Designing an antibody Fv against ClpS 2

The surface this antibody covers on ATP-dependent Clp protease adapter protein ClpS 2 consists of helices and adjoining loops, where hydrophobic side chains lie among charged ones. All structures and binding effects here are computed rather than measured.

Target: MSDSPVDLKPKPKVKPKLERPKLYKVMLLNDDYTPREFVTVVLKAVFRMSEDTGRRVMMTAHRFGSAVVVVCERDIAETKAKEATDLGKEAGFPLMFTTEPEE

Starting antibody: VH: QVQLVQSGAEVKKPGASVKVSCKASGYTSDNEFMNWVRQAPGQGLEWMGWILLFGSFPNYAQKVQGRVTMTADTSTSTAYMDLRSLRSDDTAVYYCARTLDMSSGYGLDVWGQGTTVTVSS VL: DIVMTQTPLSLSVTPGQPASISCKSSQSLLDKFGTYELYWYLQKPGQPPQLLIYKASERASGVPDRFSGSGSGTDFTLKISRVEAEDVGIYYCMQKVYRPPTFGQGTKVEIK

Here is the predicted structure of the unmutated complex.
């Protein structure tokens, strides 16, 4: 009967890794009909952006088809995306904000 | 509950201006539109425009474009409609109206009591 | 502008009988979100308008179930299954799909 040397030092307990909160991106989608000034106003009102940041996000969506607006937890992302899209719909513009998981 | 209280009746001569106020009381949000709708005597409803209260972004009906200015003061929860170069066909009751619960669509579910504006020589 | 045409412009109804009001738009009101932003209002004598129906078919809060809305495309209907004295007034449809929002010309409902 062969006994392997026993490591007398206990291994450190591995604590469960903290699960990272699942985050979601709010995406601004470009369209050809919503005035740029209105998009900037919505970014300031709903997402609390400065004028400069709002214009940069709006121009990113214009140039590249979409832009990341914010990364946050799911419920906040969905609420903000709906609020912003609803402002566009109320104004009669095809403005759209969506959510998708951050990968 | 939200209430909209408008300023009192006005009598004006052609060429004058009128400024109607609409004060919101109760719970409100900065991300809301104030709509203005008018109704001439014995006539139907006519949309005049809206203003997004935050950022003061207005949109006006073509018929009144160039003669109307809609503004808002969020610190007092008051919206204003200023109509200039008045004509006799501007005689109407002027309503402010908004959507309280956007989950019920974008219907105007809160209305002010109306402000009668009479334009006569 | 989108023209909203209501028929009839006036109707006189025996209490307890049904009523029906048609609203036709000059083009389809199906928006890019797959919804109809078509609204019905009642303006009782001496009062501001009040919302009855939103999104073509949904009753607003506190509206009795005798009111119903239906329709699609360009053709919309408001029905009152049993007209009561409190239903007297002028009914308006409104679209909020295209700028500017526009109202129908109104339908006056009276009791015989």
């Amino acid at each position: 009967m062969s006994d392997s040397p026993v490591d007398l030092k206990p291994k450190p307990k591995v604590k469960p890794k903290l699960e990272r909160p699942k985050l979601y991106k709010v995406m601004l989608l470009n369209d050809d009909y919503t005035p740029r000034e209105f998009v900037t106003v919505v970014l300031k009102a709903v997402f609390r952006m400065s004028e400069d940041t709002g214009r940069r996000v709006m121009m990113t969506a214009h140039r590249f088809g979409s832009a990341v607006v914010v990364v946050c937890e799911r419920d906040i992302a969905e609420t903000k995306a709906k609020e912003a899209t609803d402002l566009g719909k109320e104004a009669g513009f095809p403005l759209m904000f969506t959510t998708e998981p951050e990968e | 509950q939200v209430q909209l209280v408008q300023s009192g009746a006005e009598v004006k001569k052609p060429g004058a201006s009128v400024k109607v106020s609409c004060k919101a009381s109760g719970y409100t949000s900065d991300n809301e539109f104030m709509n203005w709708v008018r109704q001439a005597p014995g006539q139907g409803l006519e949309w005049m425009g809206w203003i997004l209260l935050f950022g003061s972004f207005p949109n006006y009906a073509q018929k009144v474009q160039g003669r109307v200015t809609m503004t808002a003061d969020t610190s007092t929860s008051t919206a204003y409609m200023d109509l200039r170069s008045l004509r006799s066909d501007d005689t109407a009751v002027y309503y402010c109206a908004r959507t309280l619960d956007m989950s019920s669509g974008y219907g105007l579910d809160v209305w002010g009591q109306g402000t009668t504006v009479t334009v006569s020589s | 502008d989108i023209v909203m045409t209501q028929t009839p412009l006036s109707l006189s109804v025996t209490p307890g009988q049904p009523a029906s009001i048609s609203c036709k738009s000059s083009q389809s009101l199906l928006d890019k979100f797959g919804t109809y932003e078509l609204y019905w209002y009642l303006q009782k004598p001496g009062q501001p308008p009040q919302l009855l129906i939103y999104k073509a078919s949904e009753r607003a809060s506190g509206v009795p179930d005798r009111f119903s809305g239906s329709g699609s495309g360009t053709d919309f209907t408001l029905k009152i299954s049993r007209v009561e004295a409190e239903d007297v007034g002028i009914y308006y449809c409104m679209q909020k799909v295209y700028r500017p929002p526009t109202f129908g010309q109104g339908t006056k409902v009276e009791i015989k």

H: and L: mark the antibody's heavy and light chains, each numbered sequentially, and unprefixed residues belong to the target. Each trial mutates the parent sequence, the best design so far, and is compared with it.

Problem: What does H:L52T/H:F57R do in CDR-H2?

Solution: Predicted affinity decreases sharply. H:Phe57 rests against Glu37 and Phe38, while H:Leu52 grazes Phe38, Val41 and Leu87. The variant cannot be placed reliably, perhaps because polar replacements suit this largely hydrophobic patch poorly.

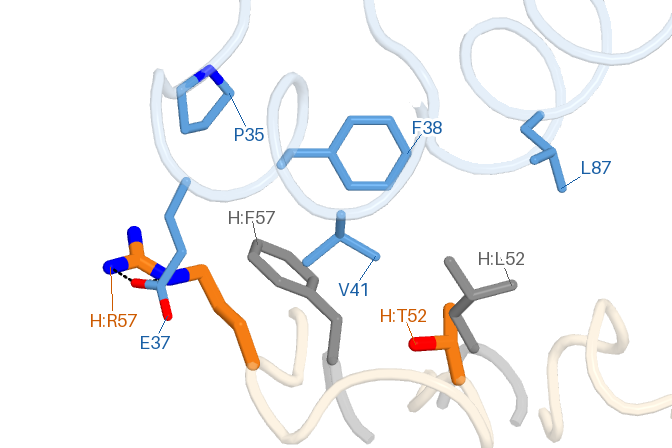
H:L52T/H:F57R near Glu37, Phe38 and Val41, with old side chains gray, new ones orange and target residues blue. The close-ups each come from a single predicted structure, whose polar contacts are dashed; some don't hold up in repeat predictions, and the text doesn't count them.

Problem: How does H:F33R/H:F57E fare?

Solution: It comes out far behind in the prediction, with no dependable pose. In the parent sequence, H:Phe33 of CDR-H1 lies against Phe38, Leu87, Glu90 and Ala91. Trading both rings for charges probably sacrifices nonpolar packing.

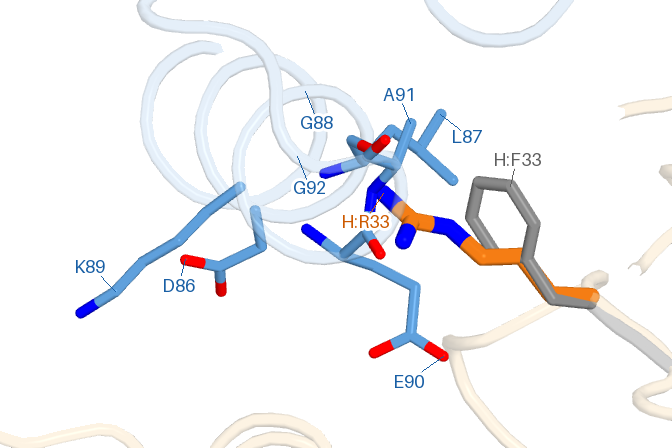
H:F33R, laid onto the earlier pose, near Leu87, Glu90 and Ala91.

Problem: What follows from H:F57Y/H:M102T?

Solution: Predicted affinity increases, and this becomes the parent sequence. H:Tyr57 preserves the ring's contacts with Glu37 and Phe38, while H:Thr102, like the methionine, only brushes Glu90. H:Trp50 gains Phe93, and L:Lys96 exchanges its Glu90 salt bridge for a hydrogen bond to that residue's backbone. Neither mutation can be credited alone.

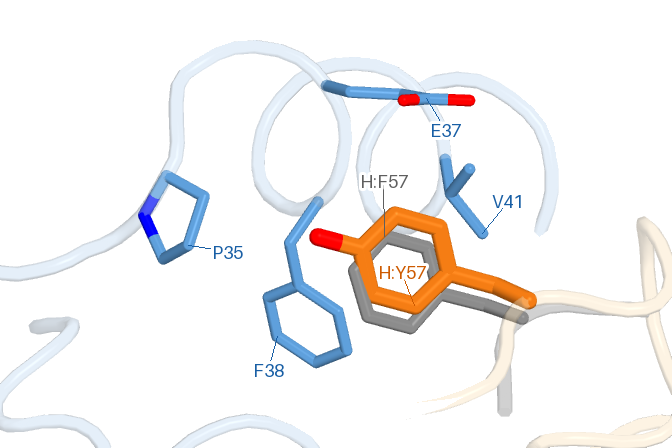
H:F57Y beside Glu37, Phe38 and Val41.

Problem: Does L:Y36T in CDR-L1 matter?

Solution: It is predicted to be beneficial and is carried forward. Neither side chain touches the target steadily, so the effect may be indirect: neighboring L:Thr35 gains a hydrogen bond to Lys89. Meanwhile, H:Tyr106 stops packing against Asp86 and L:Lys96 loses its hydrogen bond to Glu90.

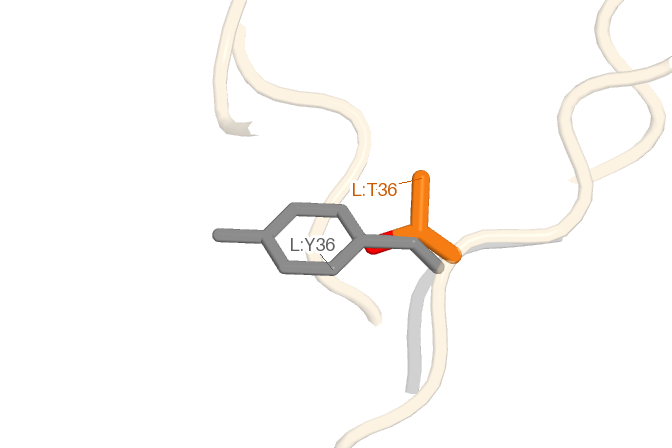
L:Y36T, with no target residue close enough to draw.

Problem: What happens with H:F33T/H:T99E?

Solution: The pair is predicted to destabilize the complex greatly, and no reliable pose emerges. Threonine lacks the broad face of H:Phe33, and replacing H:Thr99, which skims Glu90, may bring like charges together.

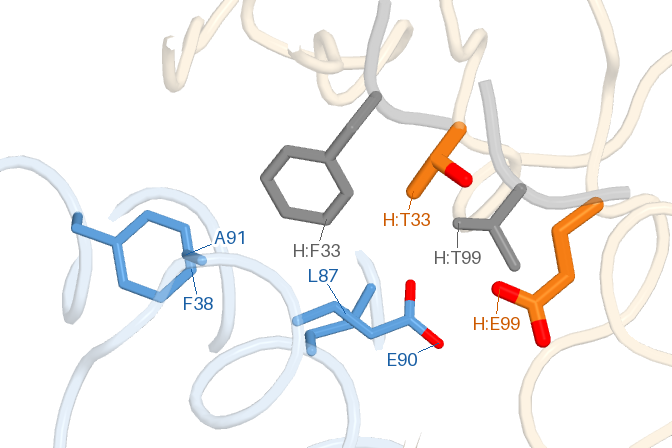
H:F33T/H:T99E with Phe38, Leu87, Glu90 and Ala91.

Problem: How does H:D101A/L:P101Y compare?

Solution: It is predicted to bind better and becomes the parent sequence. Neither original residue makes a lasting contact. In a shifted pose, H:Ala101 nestles against Leu87 and Glu90, and L:Tyr101 grazes Glu90. That glutamate also gains packing from H:Thr99 and regains its L:Lys96 salt bridge. L:Arg99 takes over from H:Trp50 in hydrogen bonding to the Ala91 backbone, while H:Phe33 and H:Trp50 leave Phe38. Removing an acid near Glu90 plausibly helps, though that mutation is not tested alone.

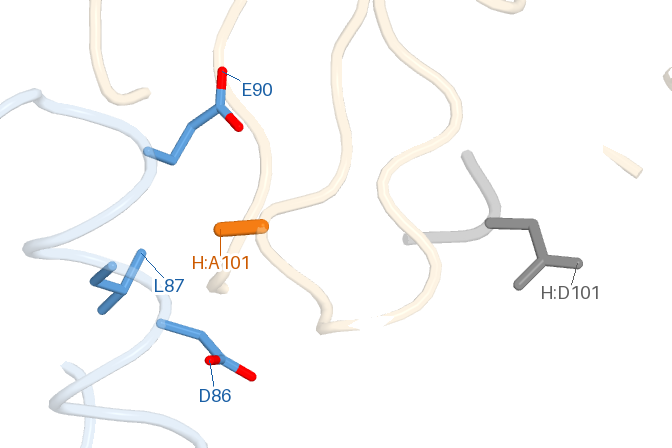
H:D101A near Asp86, Leu87 and Glu90, with the old binder laid onto the new pose.

Problem: What is the effect of H:N31K/L:E37R?

Solution: Predicted affinity decreases. H:Asn31 only brushes Leu87, and L:Glu37 has no steady partner. H:Lys31 forms a salt bridge with Glu83 and L:Arg37 with Glu90, but these apparently favorable contacts do not explain the loss.

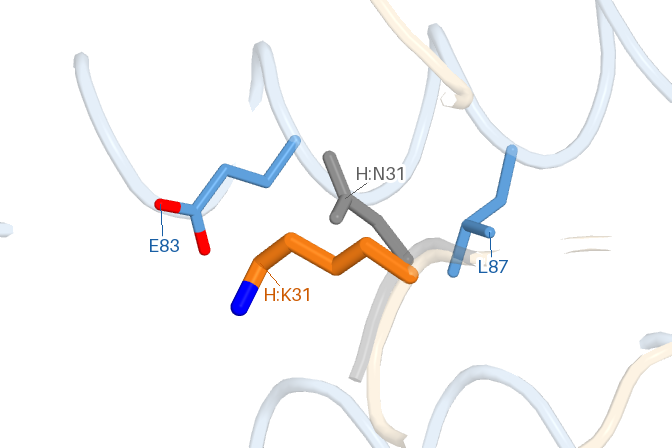
H:N31K beside Glu83 and Leu87.

Problem: Where does H:Y57K/H:T102I land?

Solution: Far behind in the prediction, without a trustworthy pose. H:Tyr57 covers Glu37, Phe38 and Val41, whereas H:Thr102 hardly reaches Asp86, making the lost ring the likelier cause.

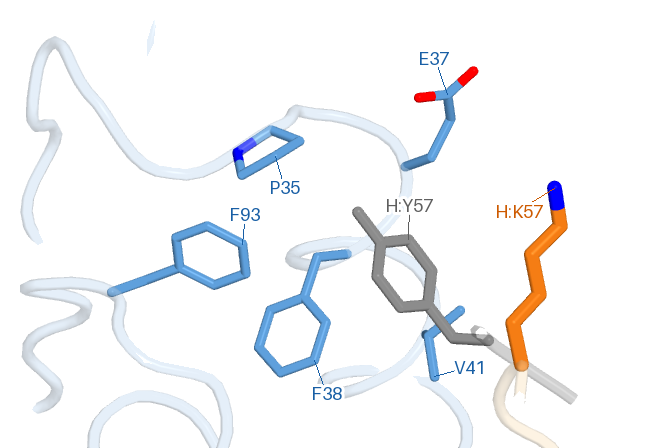
H:Y57K near Glu37, Phe38 and Val41.

Problem: What about H:Y57H/L:R99F?

Solution: It is predicted to be strongly deleterious. The smaller H:His57 retains Phe38 but not Glu37 or Val41, and H:Leu52 loses Phe38. L:Phe99 touches Ala91 without arginine's hydrogen bond to its backbone. Either mutation could be responsible.

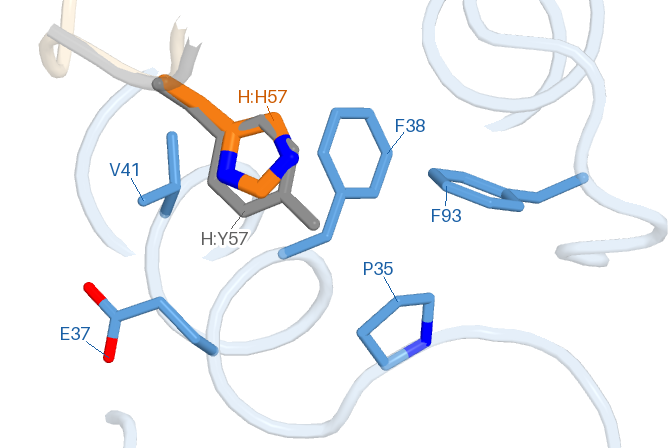
H:Y57H with Glu37, Phe38 and Val41.

Problem: What does H:W50L/H:T99Y change?

Solution: Predicted affinity decreases steeply. The pose shifts, with H:Leu50 meeting Glu90 instead of tryptophan's partner, Ala91. H:Tyr99 keeps threonine's Glu90 contact, but H:Tyr57 leaves Glu37 and Val41 for Phe93. The altered side-chain sizes may seat the antibody less well.

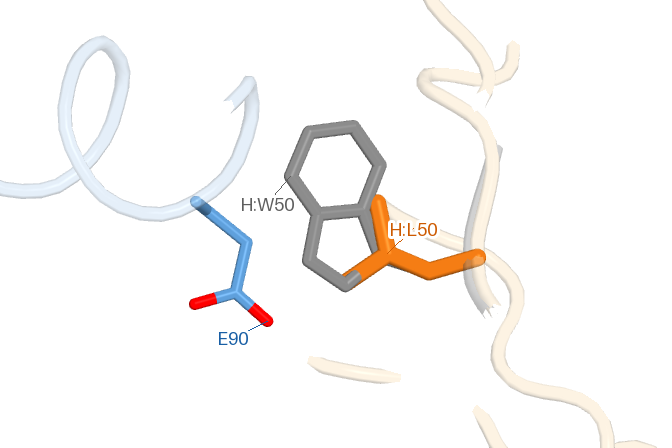
H:W50L near Glu90, with the old binder laid onto the new pose.

Problem: How does H:W50L/H:A101M perform?

Solution: It is predicted to bind much worse. H:Met101 adds Asp86 to alanine's contacts, but the pose moves, H:Leu50 again trades Ala91 for Glu90, and H:Tyr57 again leaves Glu37 and Val41. The repetition suggests that H:Trp50 helps orient the antibody.

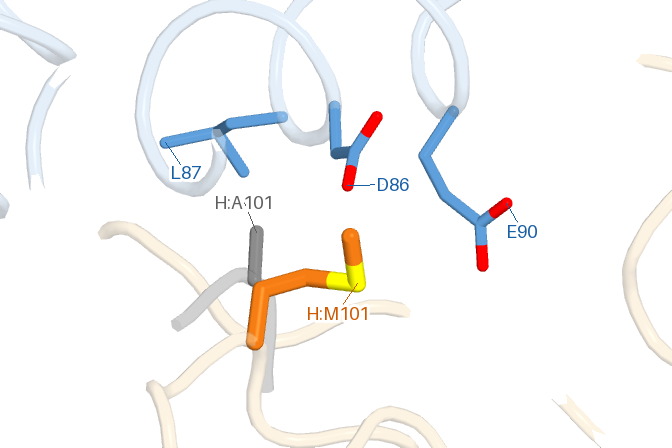
H:A101M near Asp86, Leu87 and Glu90, with the old binder laid onto the new pose.

Problem: What does H:T99V do in CDR-H3?

Solution: It is predicted to be neutral, so the parent sequence stays. Similarly shaped valine rests against Glu90 as threonine does, suggesting that the hydroxyl is dispensable.

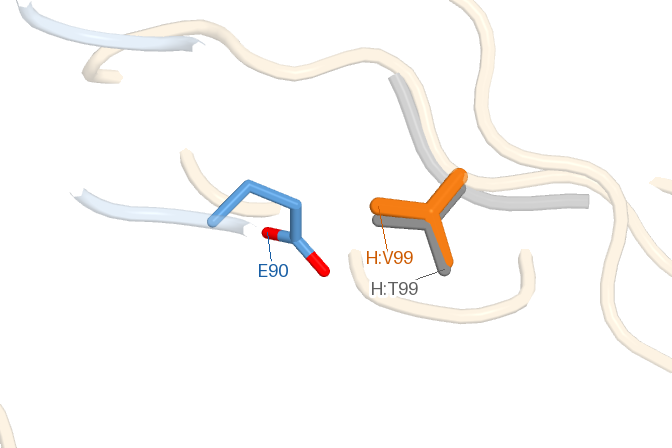
H:T99V beside Glu90.

Problem: Does L:A60F in CDR-L2 make a difference?

Solution: Predicted affinity is essentially unchanged, and the mutation is not kept. Neither side chain has a steady hold on the target.

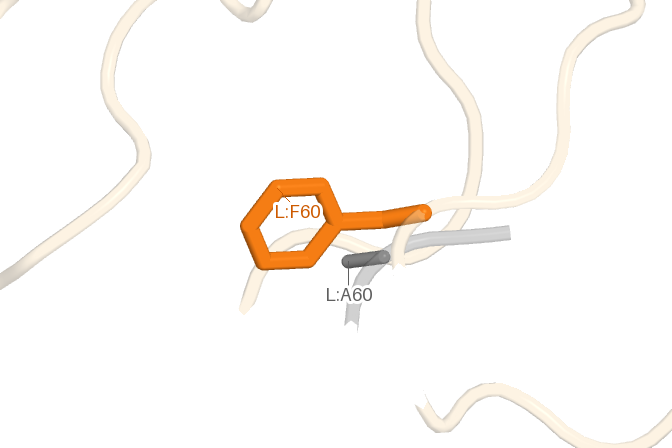
L:A60F, with no target residue near enough to show.

Problem: What results from H:W50R/H:L52W?

Solution: The pair is predicted to destabilize the complex. H:Arg50 keeps the Ala91 contact and hydrogen bonds to its backbone. H:Trp52 reaches beyond leucine's partner Phe38 to Val41, Val42, Ala45 and Leu87. However, H:Tyr57 loses Glu37 and Val41, which may outweigh these gains.

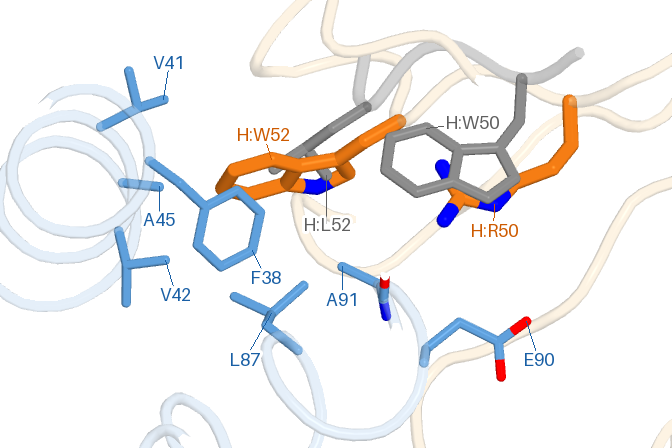
H:W50R/H:L52W among Phe38, Val41, Leu87 and Ala91.

Problem: How does H:A101M fare alone?

Solution: It is predicted to be highly deleterious. The pose shifts, and methionine meets Ala45 rather than Leu87 and Glu90. The space alanine occupies seems too tight for a long side chain unless the antibody moves.

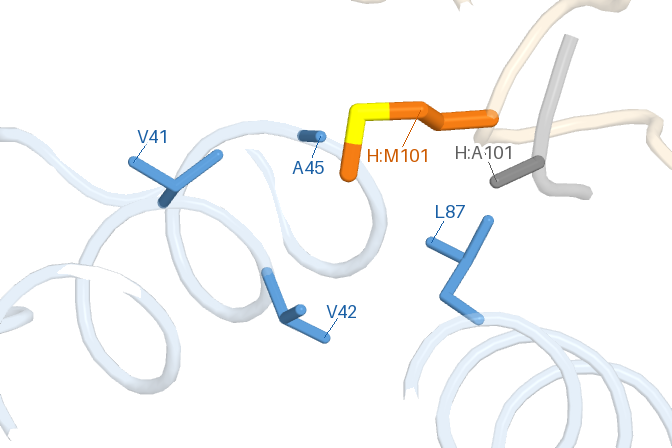
H:A101M near Val41, Ala45 and Leu87, with the old binder laid onto the new pose.

Problem: What comes of H:A101K/L:K96H?

Solution: It is predicted to bind worse. In an altered pose, H:Lys101 finds no steady partner, and L:His96 replaces the Glu90 salt bridge with packing and a hydrogen bond to its backbone. Losing either alanine's fit or the charge pair could account for this.

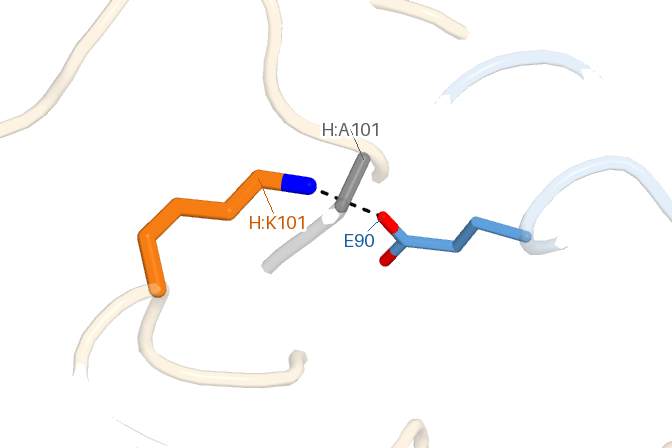
H:A101K near Glu90, with the old binder laid onto the new pose.

Problem: How does H:F33Y/H:T99V turn out?

Solution: It comes out far behind in the prediction. H:Val99 still touches Glu90, while H:Tyr33 hydrogen bonds to the Leu87 backbone but loses Ala91. Since H:T99V alone is predicted to be neutral, the tyrosine hydroxyl is the likely cause.

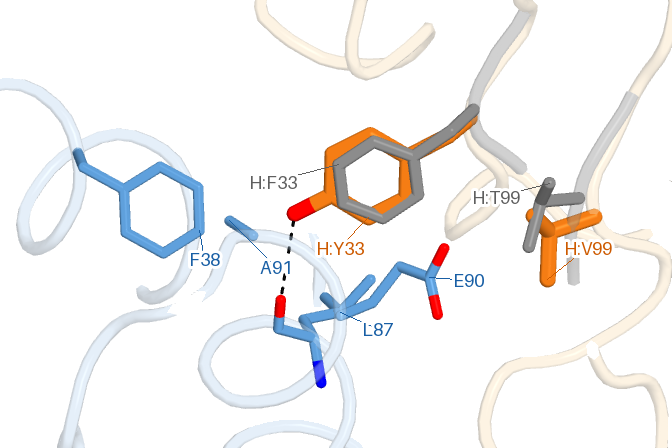
H:F33Y/H:T99V with Leu87, Glu90 and Ala91.

The best design carries H:F57Y/H:D101A/H:M102T/L:Y36T/L:P101Y. It has a confidently modelled interface and is predicted to bind far better than the starting antibody.

Its sequence: VH: QVQLVQSGAEVKKPGASVKVSCKASGYTSDNEFMNWVRQAPGQGLEWMGWILLFGSYPNYAQKVQGRVTMTADTSTSTAYMDLRSLRSDDTAVYYCARTLATSSGYGLDVWGQGTTVTVSS VL: DIVMTQTPLSLSVTPGQPASISCKSSQSLLDKFGTTELYWYLQKPGQPPQLLIYKASERASGVPDRFSGSGSGTDFTLKISRVEAEDVGIYYCMQKVYRPYTFGQGTKVEIK

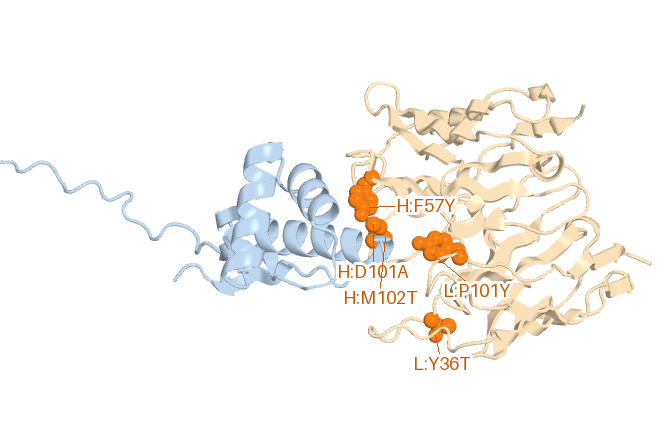
The whole complex, with the target pale blue, the binder pale orange and mutated side chains as orange spheres.

The predictions favor close packing over Leu87, Glu90 and Ala91, supplied by aromatic H:Phe33 and H:Trp50, small H:Ala101, and compact threonine or valine at H:99. They also favor a large aromatic ring at H:57 across Glu37, Phe38 and Val41, supported by H:Leu52. From the light chain, L:Lys96 pairs with Glu90, L:Arg99 hydrogen bonds to the Ala91 backbone and L:Phe33 lies against Lys89, while threonine is preferred to tyrosine at L:36.

The predictions disfavor a long side chain at H:101 and, on the evidence of paired mutations, tyrosine at H:33 or charged or smaller replacements for the heavy-chain aromatics. Extra salt bridges or broader contacts do not by themselves ensure higher predicted affinity.